The binder covers a patch on gamma-glutamylcyclotransferase from Persicimonas caeni where two helices meet neighbouring loops and a bit of strand. The surface is partly hydrophobic and partly acidic, with glutamates beside nonpolar side chains.

Target sequence: MTVRTEQMTRLFVYGTLRPSESRWPAIEEFVARAEPAKLEGFRMHALPEGYPAIEPGQGEVIGTLLHLEPALVVAALAKADQIEGYIEGSPDSLYERVVVDVGGADAYTYVYHPNRRDHLHTRGRLIESGDWLNRG

Starting minibinder, 80 residues: GKDGVTFRVMVNKRPKSSDEENLDIIIFDMNEGRTVAERTIPVLASLSPEQKRYSVLLIARKFAEKHGYKNVKYIIEFLN

Co-folded model of the target and the binder:
């Protein structure tokens, strides 16, 4: 049995995990390279807690596609999950890690957990630019 | 100094789940005689010994880069 190099190694980030943002230092060591990217079919809100969240909807999200070191992908996702408050199978997760299409390539990203929809819509502010770094 | 340093990178492998194991990593600065980092990372248990060694090397190299170490030599030692 051989370990395959085809494991999903792409992570789309749009908020505090973007390069030069507050949480970037926690995952930078796992990243081989980063490039600008957009995620279609999602919209972004700023939450009063001081970070963004996305959900399916009309719009596009501006972000960064991270290409993770293949040998470190498990460590990278474990750290990102911790930061985003994702616990597999838990209805109490803050965000859910899902697979999305980013420019024709599959990537992981973190969407706001569906059980928190009311918080997002009642306390969130729509970021019309779709860009956390241009949130007005 | 942080130039021409030798890191002894000691690793203990510890089971985490059926598919994963933890690598407990200690980075020891042999020139100054002190531990400069301790951390744990999960990896796929199915990685070959060479791949696990490479994972550790990447972690140690990124640590060295982030903290301003230059011209570093790495001695990687799995304790189990």
């Amino acid at each position: 049995m051989t370990v395959r190099t085809e494991q999903m190694t792409r992570l789309f980030v749009y908020g505090t995990l973007r390069p030069s943002e507050s949480r970037w230092p926690a995952i930078e060591e796992f990243v081989a390279r980063a490039e600008p990217a957009k995620l279609e079919g999602f919209r972004m809100h700023a939450l009063p807690e001081g970070y963004p969240a996305i959900e399916p909807g009309q719009g596009e999200v501006i972000g960064t596609l991270l290409h993770l070191e293949p040998a470190l992908v498990v460590a990278a996702l474990a750290k990102a999950d911790q930061i985003e408050g994702y616990i597999e199978g838990s209805p109490d997760s803050l965000y859910e890690r899902v697979v999305v299409d980013v420019g024709g390539a599959d990537a992981y990203t973190y969407v706001y957990h569906p059980n928190r929809r009311d918080h997002l819509h009642t306390r969130g502010r729509l970021i019309e630019s779709g860009d956390w770094l241009n949130r007005g | 100094g942080k130039d021409g340093v030798t890191f002894r990178v000691m690793v203990n492998k510890r089971p985490k789940s059926s598919d994963e194991e933890n690598l407990d990593i200690i980075i020891f600065d042999m020139n100054e005689g002190r531990t400069v980092a301790e951390r744990t990372i999960p990896v796929l248990a199915s990685l070959s010994p060479e791949q696990k060694r490479y994972s550790v090397l990447l972690i140690a190299r990124k640590f060295a880069e982030k903290h301003g170490y230059k011209n570093v030599k790495y001695i990687i030692e799995f304790l189990n």

All structures and binding effects here are computed, and none comes from a bench measurement. Mutations always refer to the binder, and each step starts from the working design, the best sequence so far.

## Step 1: P42L, L47F

Bottom line on P42L with L47F: greatly improved predicted binding. On the binder's third strand, P42 rests against target V74 and A75. L42 keeps the V74 contact and forms a backbone-to-backbone hydrogen bond with A75, plausibly because leucine has the amide hydrogen that proline lacks. Binder loop position 47 only grazes target A71, before and after. Elsewhere, binder Y54, I59 and K62 gain contacts with target A71, E29 and E69, respectively. Neither mutation is isolated, and both carry forward.

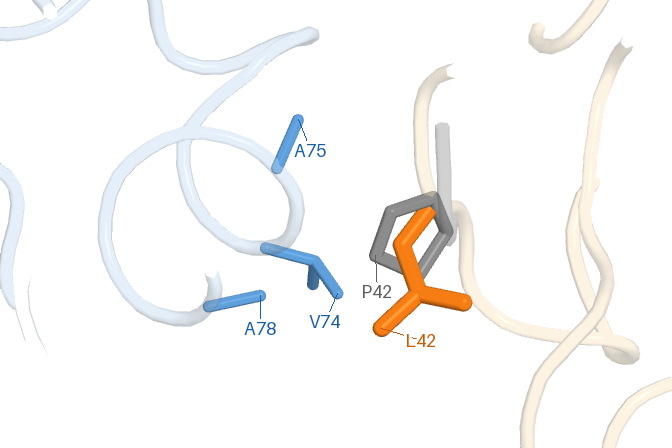
P42L beside target V74, A75 and A78, with the old side chain gray, the new one orange and target residues blue. Dashes in these pictures mark polar contacts in a single prediction; some don't hold up in repeat predictions, and the text doesn't count them.

## Step 2: L44E, F47A, K62E

The L44E, F47A, K62E variant is predicted to bind far worse. In the working design, L44 leans on target V74, F47 skims target A71, and K62 makes a salt bridge with target E69 and a hydrogen bond to the target V31 backbone. The variant has no reliable placement. Charge repulsion at position 62 is one possible cause.

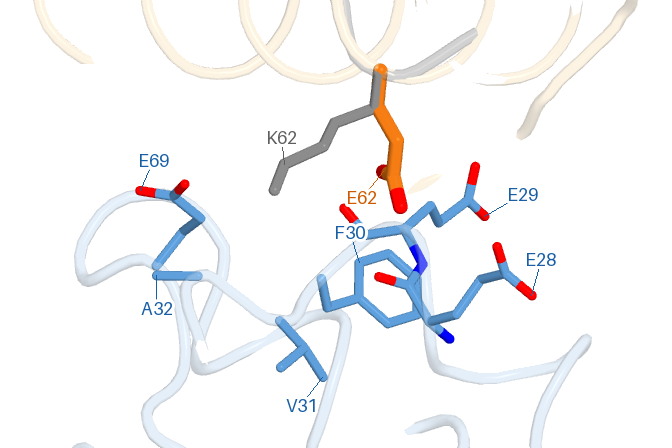
K62E overlaid on the earlier pose, near target E28, E29, V31 and E69.

## Step 3: Y54E

With Y54E in place, the modelled target is engaged about as well as by the working design. Both side chains reach from the binder's first helix to target A71, so the aromatic ring seems dispensable. Y54 stays.

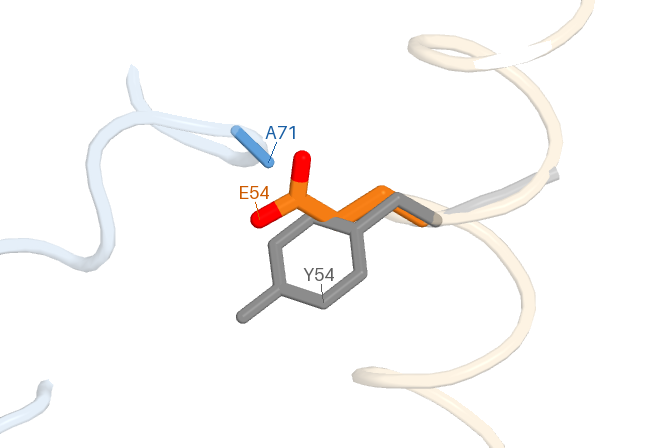
Y54E next to target A71.

## Step 4: E20F

E20F on the target: predicted impairment. On the binder's second strand, E20 hardly reaches target V74, whereas F20 settles against it. Meanwhile binder K66 loses its packing against target E28. An added hydrophobic contact does not guarantee a better interface.

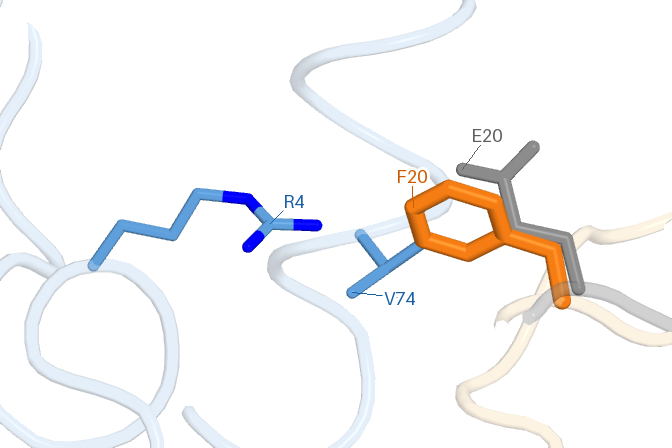
E20F with target R4 and V74.

## Step 5: I59A

Entry for I59A: relative to the working design, predicted binding deteriorates sharply. I59 extends from the binder helix onto target E29, F30 and L72. Alanine probably leaves this largely nonpolar spot unfilled, and no dependable pose emerges.

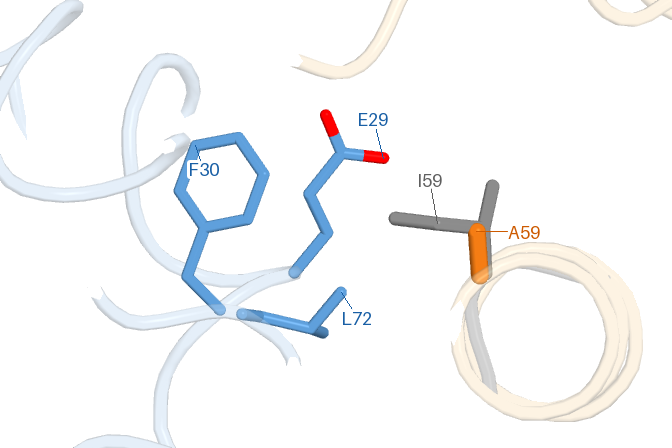
I59A overlaid on the earlier pose, with target E29, F30 and L72.

## Step 6: I59Y

Bottom line on I59Y: much poorer computed binding, again without a trustworthy pose. Tyrosine may be too bulky or polar for the space by target F30 and L72. Since shrinking and enlarging both hurt, the site appears to need a close fit.

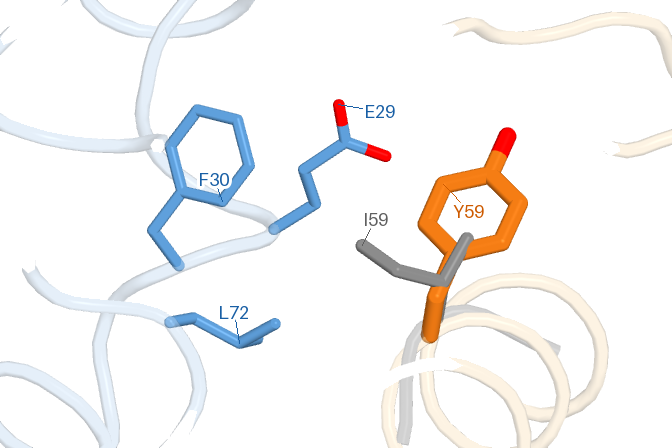
I59Y overlaid on the earlier pose, with target E29, F30 and L72.

## Step 7: Q51K, K66P

The Q51K, K66P variant is expected to bind far worse, and its placement is uncertain. Binder Q51 has no steady target partner, but K66 forms a salt bridge with target E28. Proline removes that charge and may distort the helix, though Q51K could also contribute.

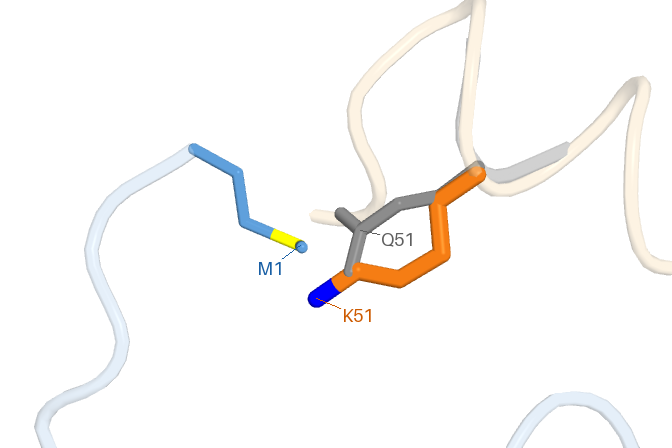
Q51K overlaid on the earlier pose, with target M1.

## Step 8: R39N, L42I, L58R

With R39N, L42I and L58R in place, predicted engagement is far weaker than for the working design. Beforehand, R39 pairs with target E29, L42 sits against target V74, and L58 covers target E69 and L72. Afterwards, no clear pose remains. The lost salt bridge, altered branching and new charge beside a nonpolar patch are all possible causes.

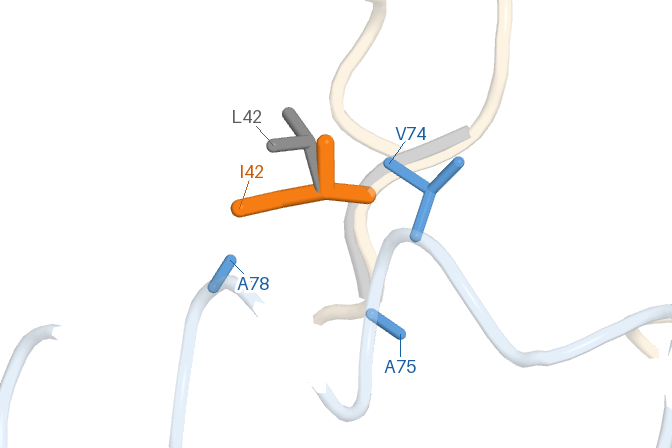
L42I overlaid on the earlier pose, with target V74, A75 and A78.

## Step 9: E20K, V43I, L44Y

E20K, V43I and L44Y on the target: severe predicted impairment. All three original residues lie by target V74, with only L44 in firm contact. Larger side chains at 43 and 44 might crowd it, but the variant's position is too uncertain to tell.

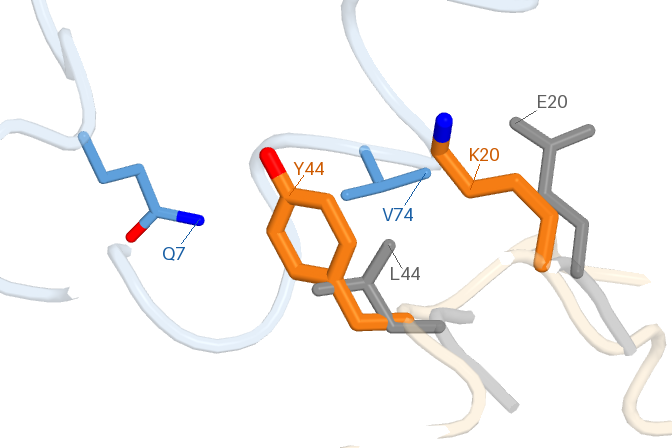
L44Y and E20K with target Q7 and V74.

## Step 10: R39Q, Q51S, I59A

Entry for R39Q, Q51S and I59A: computed binding falls far below the working design's, with no reliable pose. I59A is already this damaging alone, so little can be learned about losing R39's salt bridge to target E29 or replacing the unpartnered Q51.

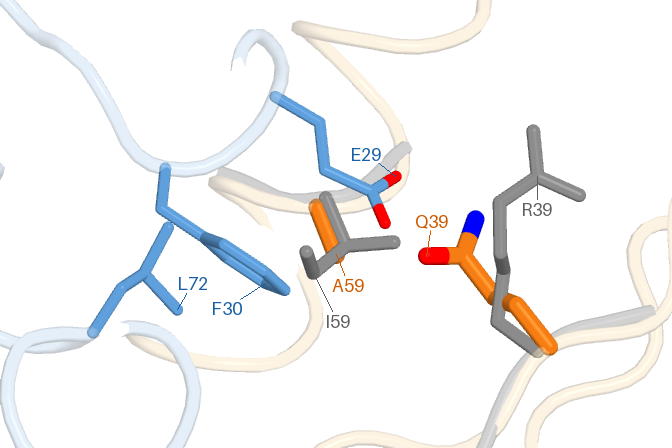
I59A and R39Q overlaid on the earlier pose, with target E29, F30 and L72.

## Step 11: K66F

Bottom line on K66F: poorer predicted binding. Phenylalanine lies against target E28 and E29 but cannot replace lysine's salt bridge to E28. This acidic edge seems to prefer a positive charge to an aromatic ring.

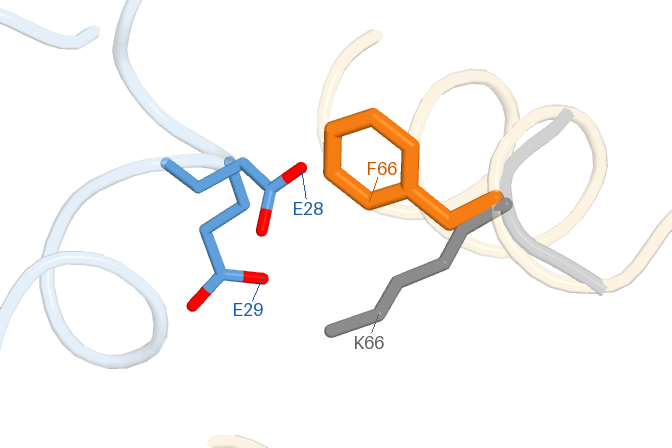
K66F beside target E28 and E29.

## Step 12: L44G, F47V

The L44G, F47V variant is modelled as binding far worse, with no well-defined pose. Glycine removes the side chain that meets target V74 and may loosen the strand, while valine shortens the reach toward target A71. Their effects cannot be separated.

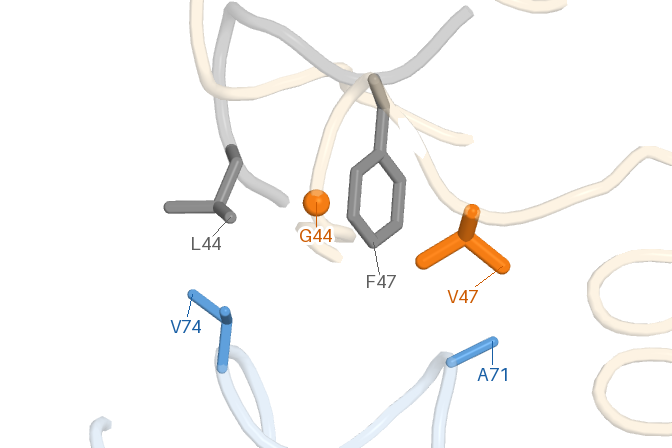
L44G and F47V with target A71 and V74.

## Step 13: L44P

With L44P in place, the target is predicted to be engaged less well than by the working design. Proline retains leucine's contact with target V74, but binder K66 no longer packs against target E28. The local contacts do not explain the decline.

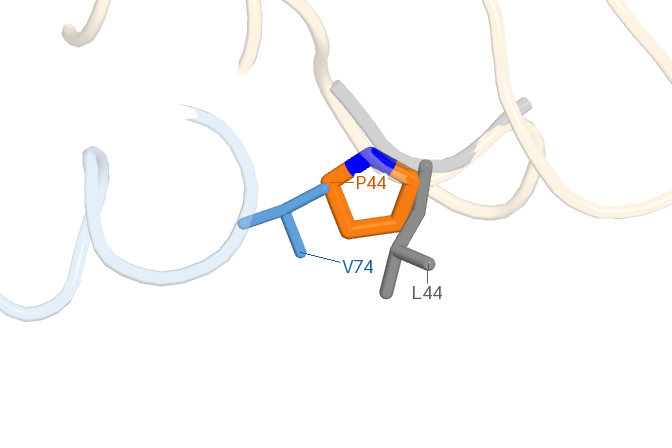
L44P next to target V74.

## Step 14: Q51N

Q51N on the target: expected impairment. Where Q51 has no steady contact, N51 touches target Y86 and hydrogen-bonds to it and to the target R97 backbone. These contacts belong to a different pose, so they do not simply add to the existing interface.

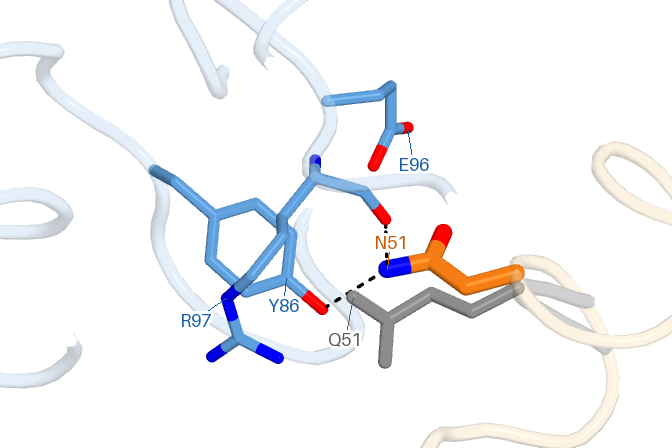
Q51N with target Y86, E96 and R97, the old binder overlaid on the new pose.

## Step 15: S55A

Entry for S55A: relative to the working design, predicted binding improves. This helix position gives up a hydrogen bond to the target A71 backbone and now just brushes target A71 and L72. Binder F47 closes onto A71, while binder K66 loses packing against target E28. Alanine favors helices and may suit these nonpolar neighbours better. S55A carries forward.

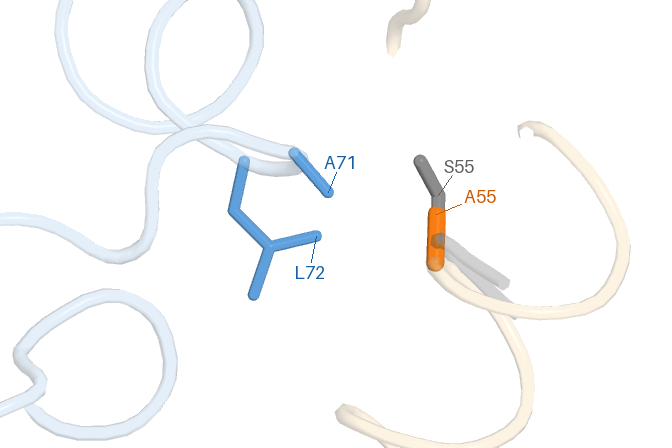
S55A beside target A71 and L72.

## Step 16: N12R, S18E, L44P

Bottom line on N12R, S18E and L44P: improved computed binding. Binder positions 12 and 18 have no steady target contact before or after. P44 keeps leucine's contact with target V74, and binder K62 loses its salt bridge to target E69. The contacts leave the gain unexplained. L44P alone hurts in step 13, so its companions or the presence of A55 may matter. All three mutations carry forward.

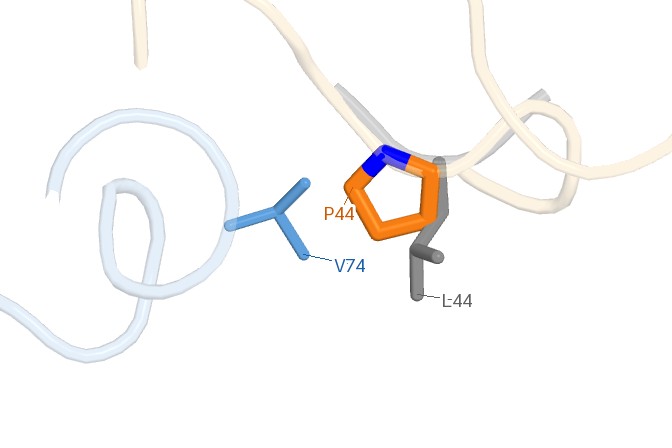
L44P with target V74.

## Step 17: D3Y, P44K, L58I

The D3Y, P44K, L58I variant is predicted to bind far worse, and its pose shifts. Position 3 stays off the interface, and K44 still meets target V74. I58 keeps leucine's contact with target E69 but loses target L72. That lost hydrophobic contact is a plausible, unisolated cause.

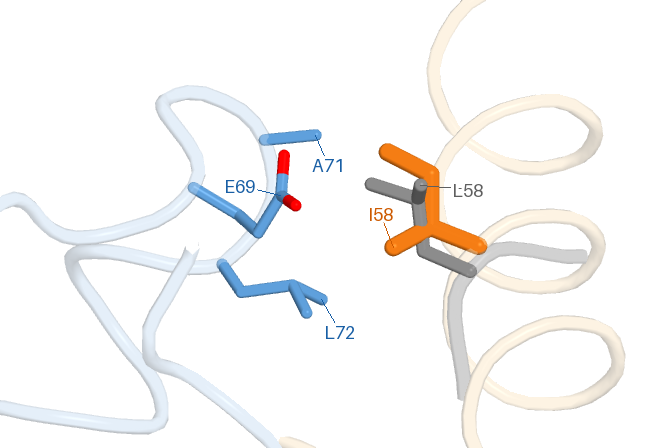
L58I with target E69, A71 and L72.

## Step 18: L58M, K62L

With L58M and K62L in place, modelled engagement is far poorer than for the working design. There, L58 rests on target E69 and L72, while K62 lies along target E29 and hydrogen-bonds to the target V31 backbone. The variant has no credible placement. Leucine's side chain cannot make that bond, and flexible methionine may fit less snugly.

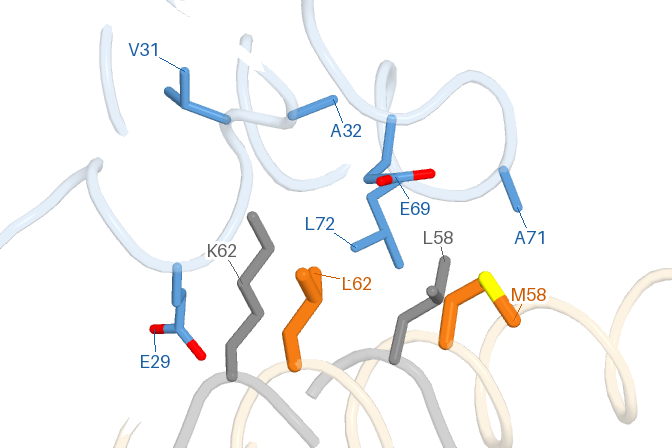
L58M and K62L with target E29, V31, E69 and L72.

## Final design and what the target wants

The best design carries N12R, S18E, P42L, L44P, L47F and S55A. It has a confidently modelled interface and is predicted to bind far better than the start.

Final sequence: GKDGVTFRVMVRKRPKSEDEENLDIIIFDMNEGRTVAERTILVPASFSPEQKRYAVLLIARKFAEKHGYKNVKYIIEFLN

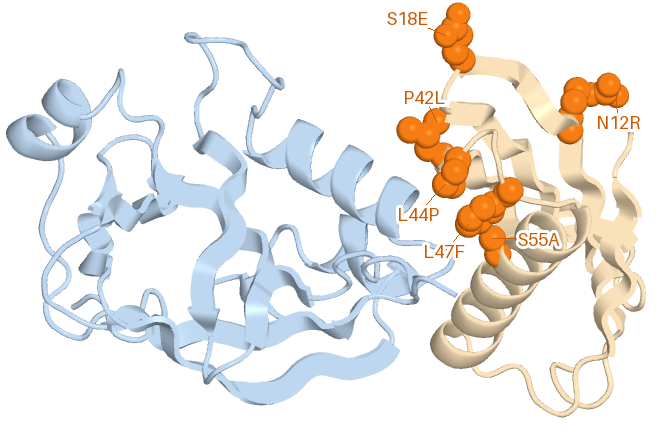
The final complex, with the target pale blue, the binder pale orange and side chains that differ from the start as orange spheres.

The predictions favor a closely fitted hydrophobic centre: binder I59 against target F30 and L72, L58 against target L72, and a small alanine at 55. Alongside, binder L42 and P44 cover target V74, with L42 also bonding to the target A75 backbone. Binder F47 and Y54 meet target A71, although position 54 tolerates glutamate.

At the acidic edge, the predictions favor positive side chains: binder R39 paired with target E29, K66 paired with target E28, and K62 reaching the target V31 backbone. They disfavor alanine or tyrosine at 59, phenylalanine at 20 or 66, and asparagine at 51. Replacing R39, L58 or K62 also looks risky, though that evidence comes only from combined mutations.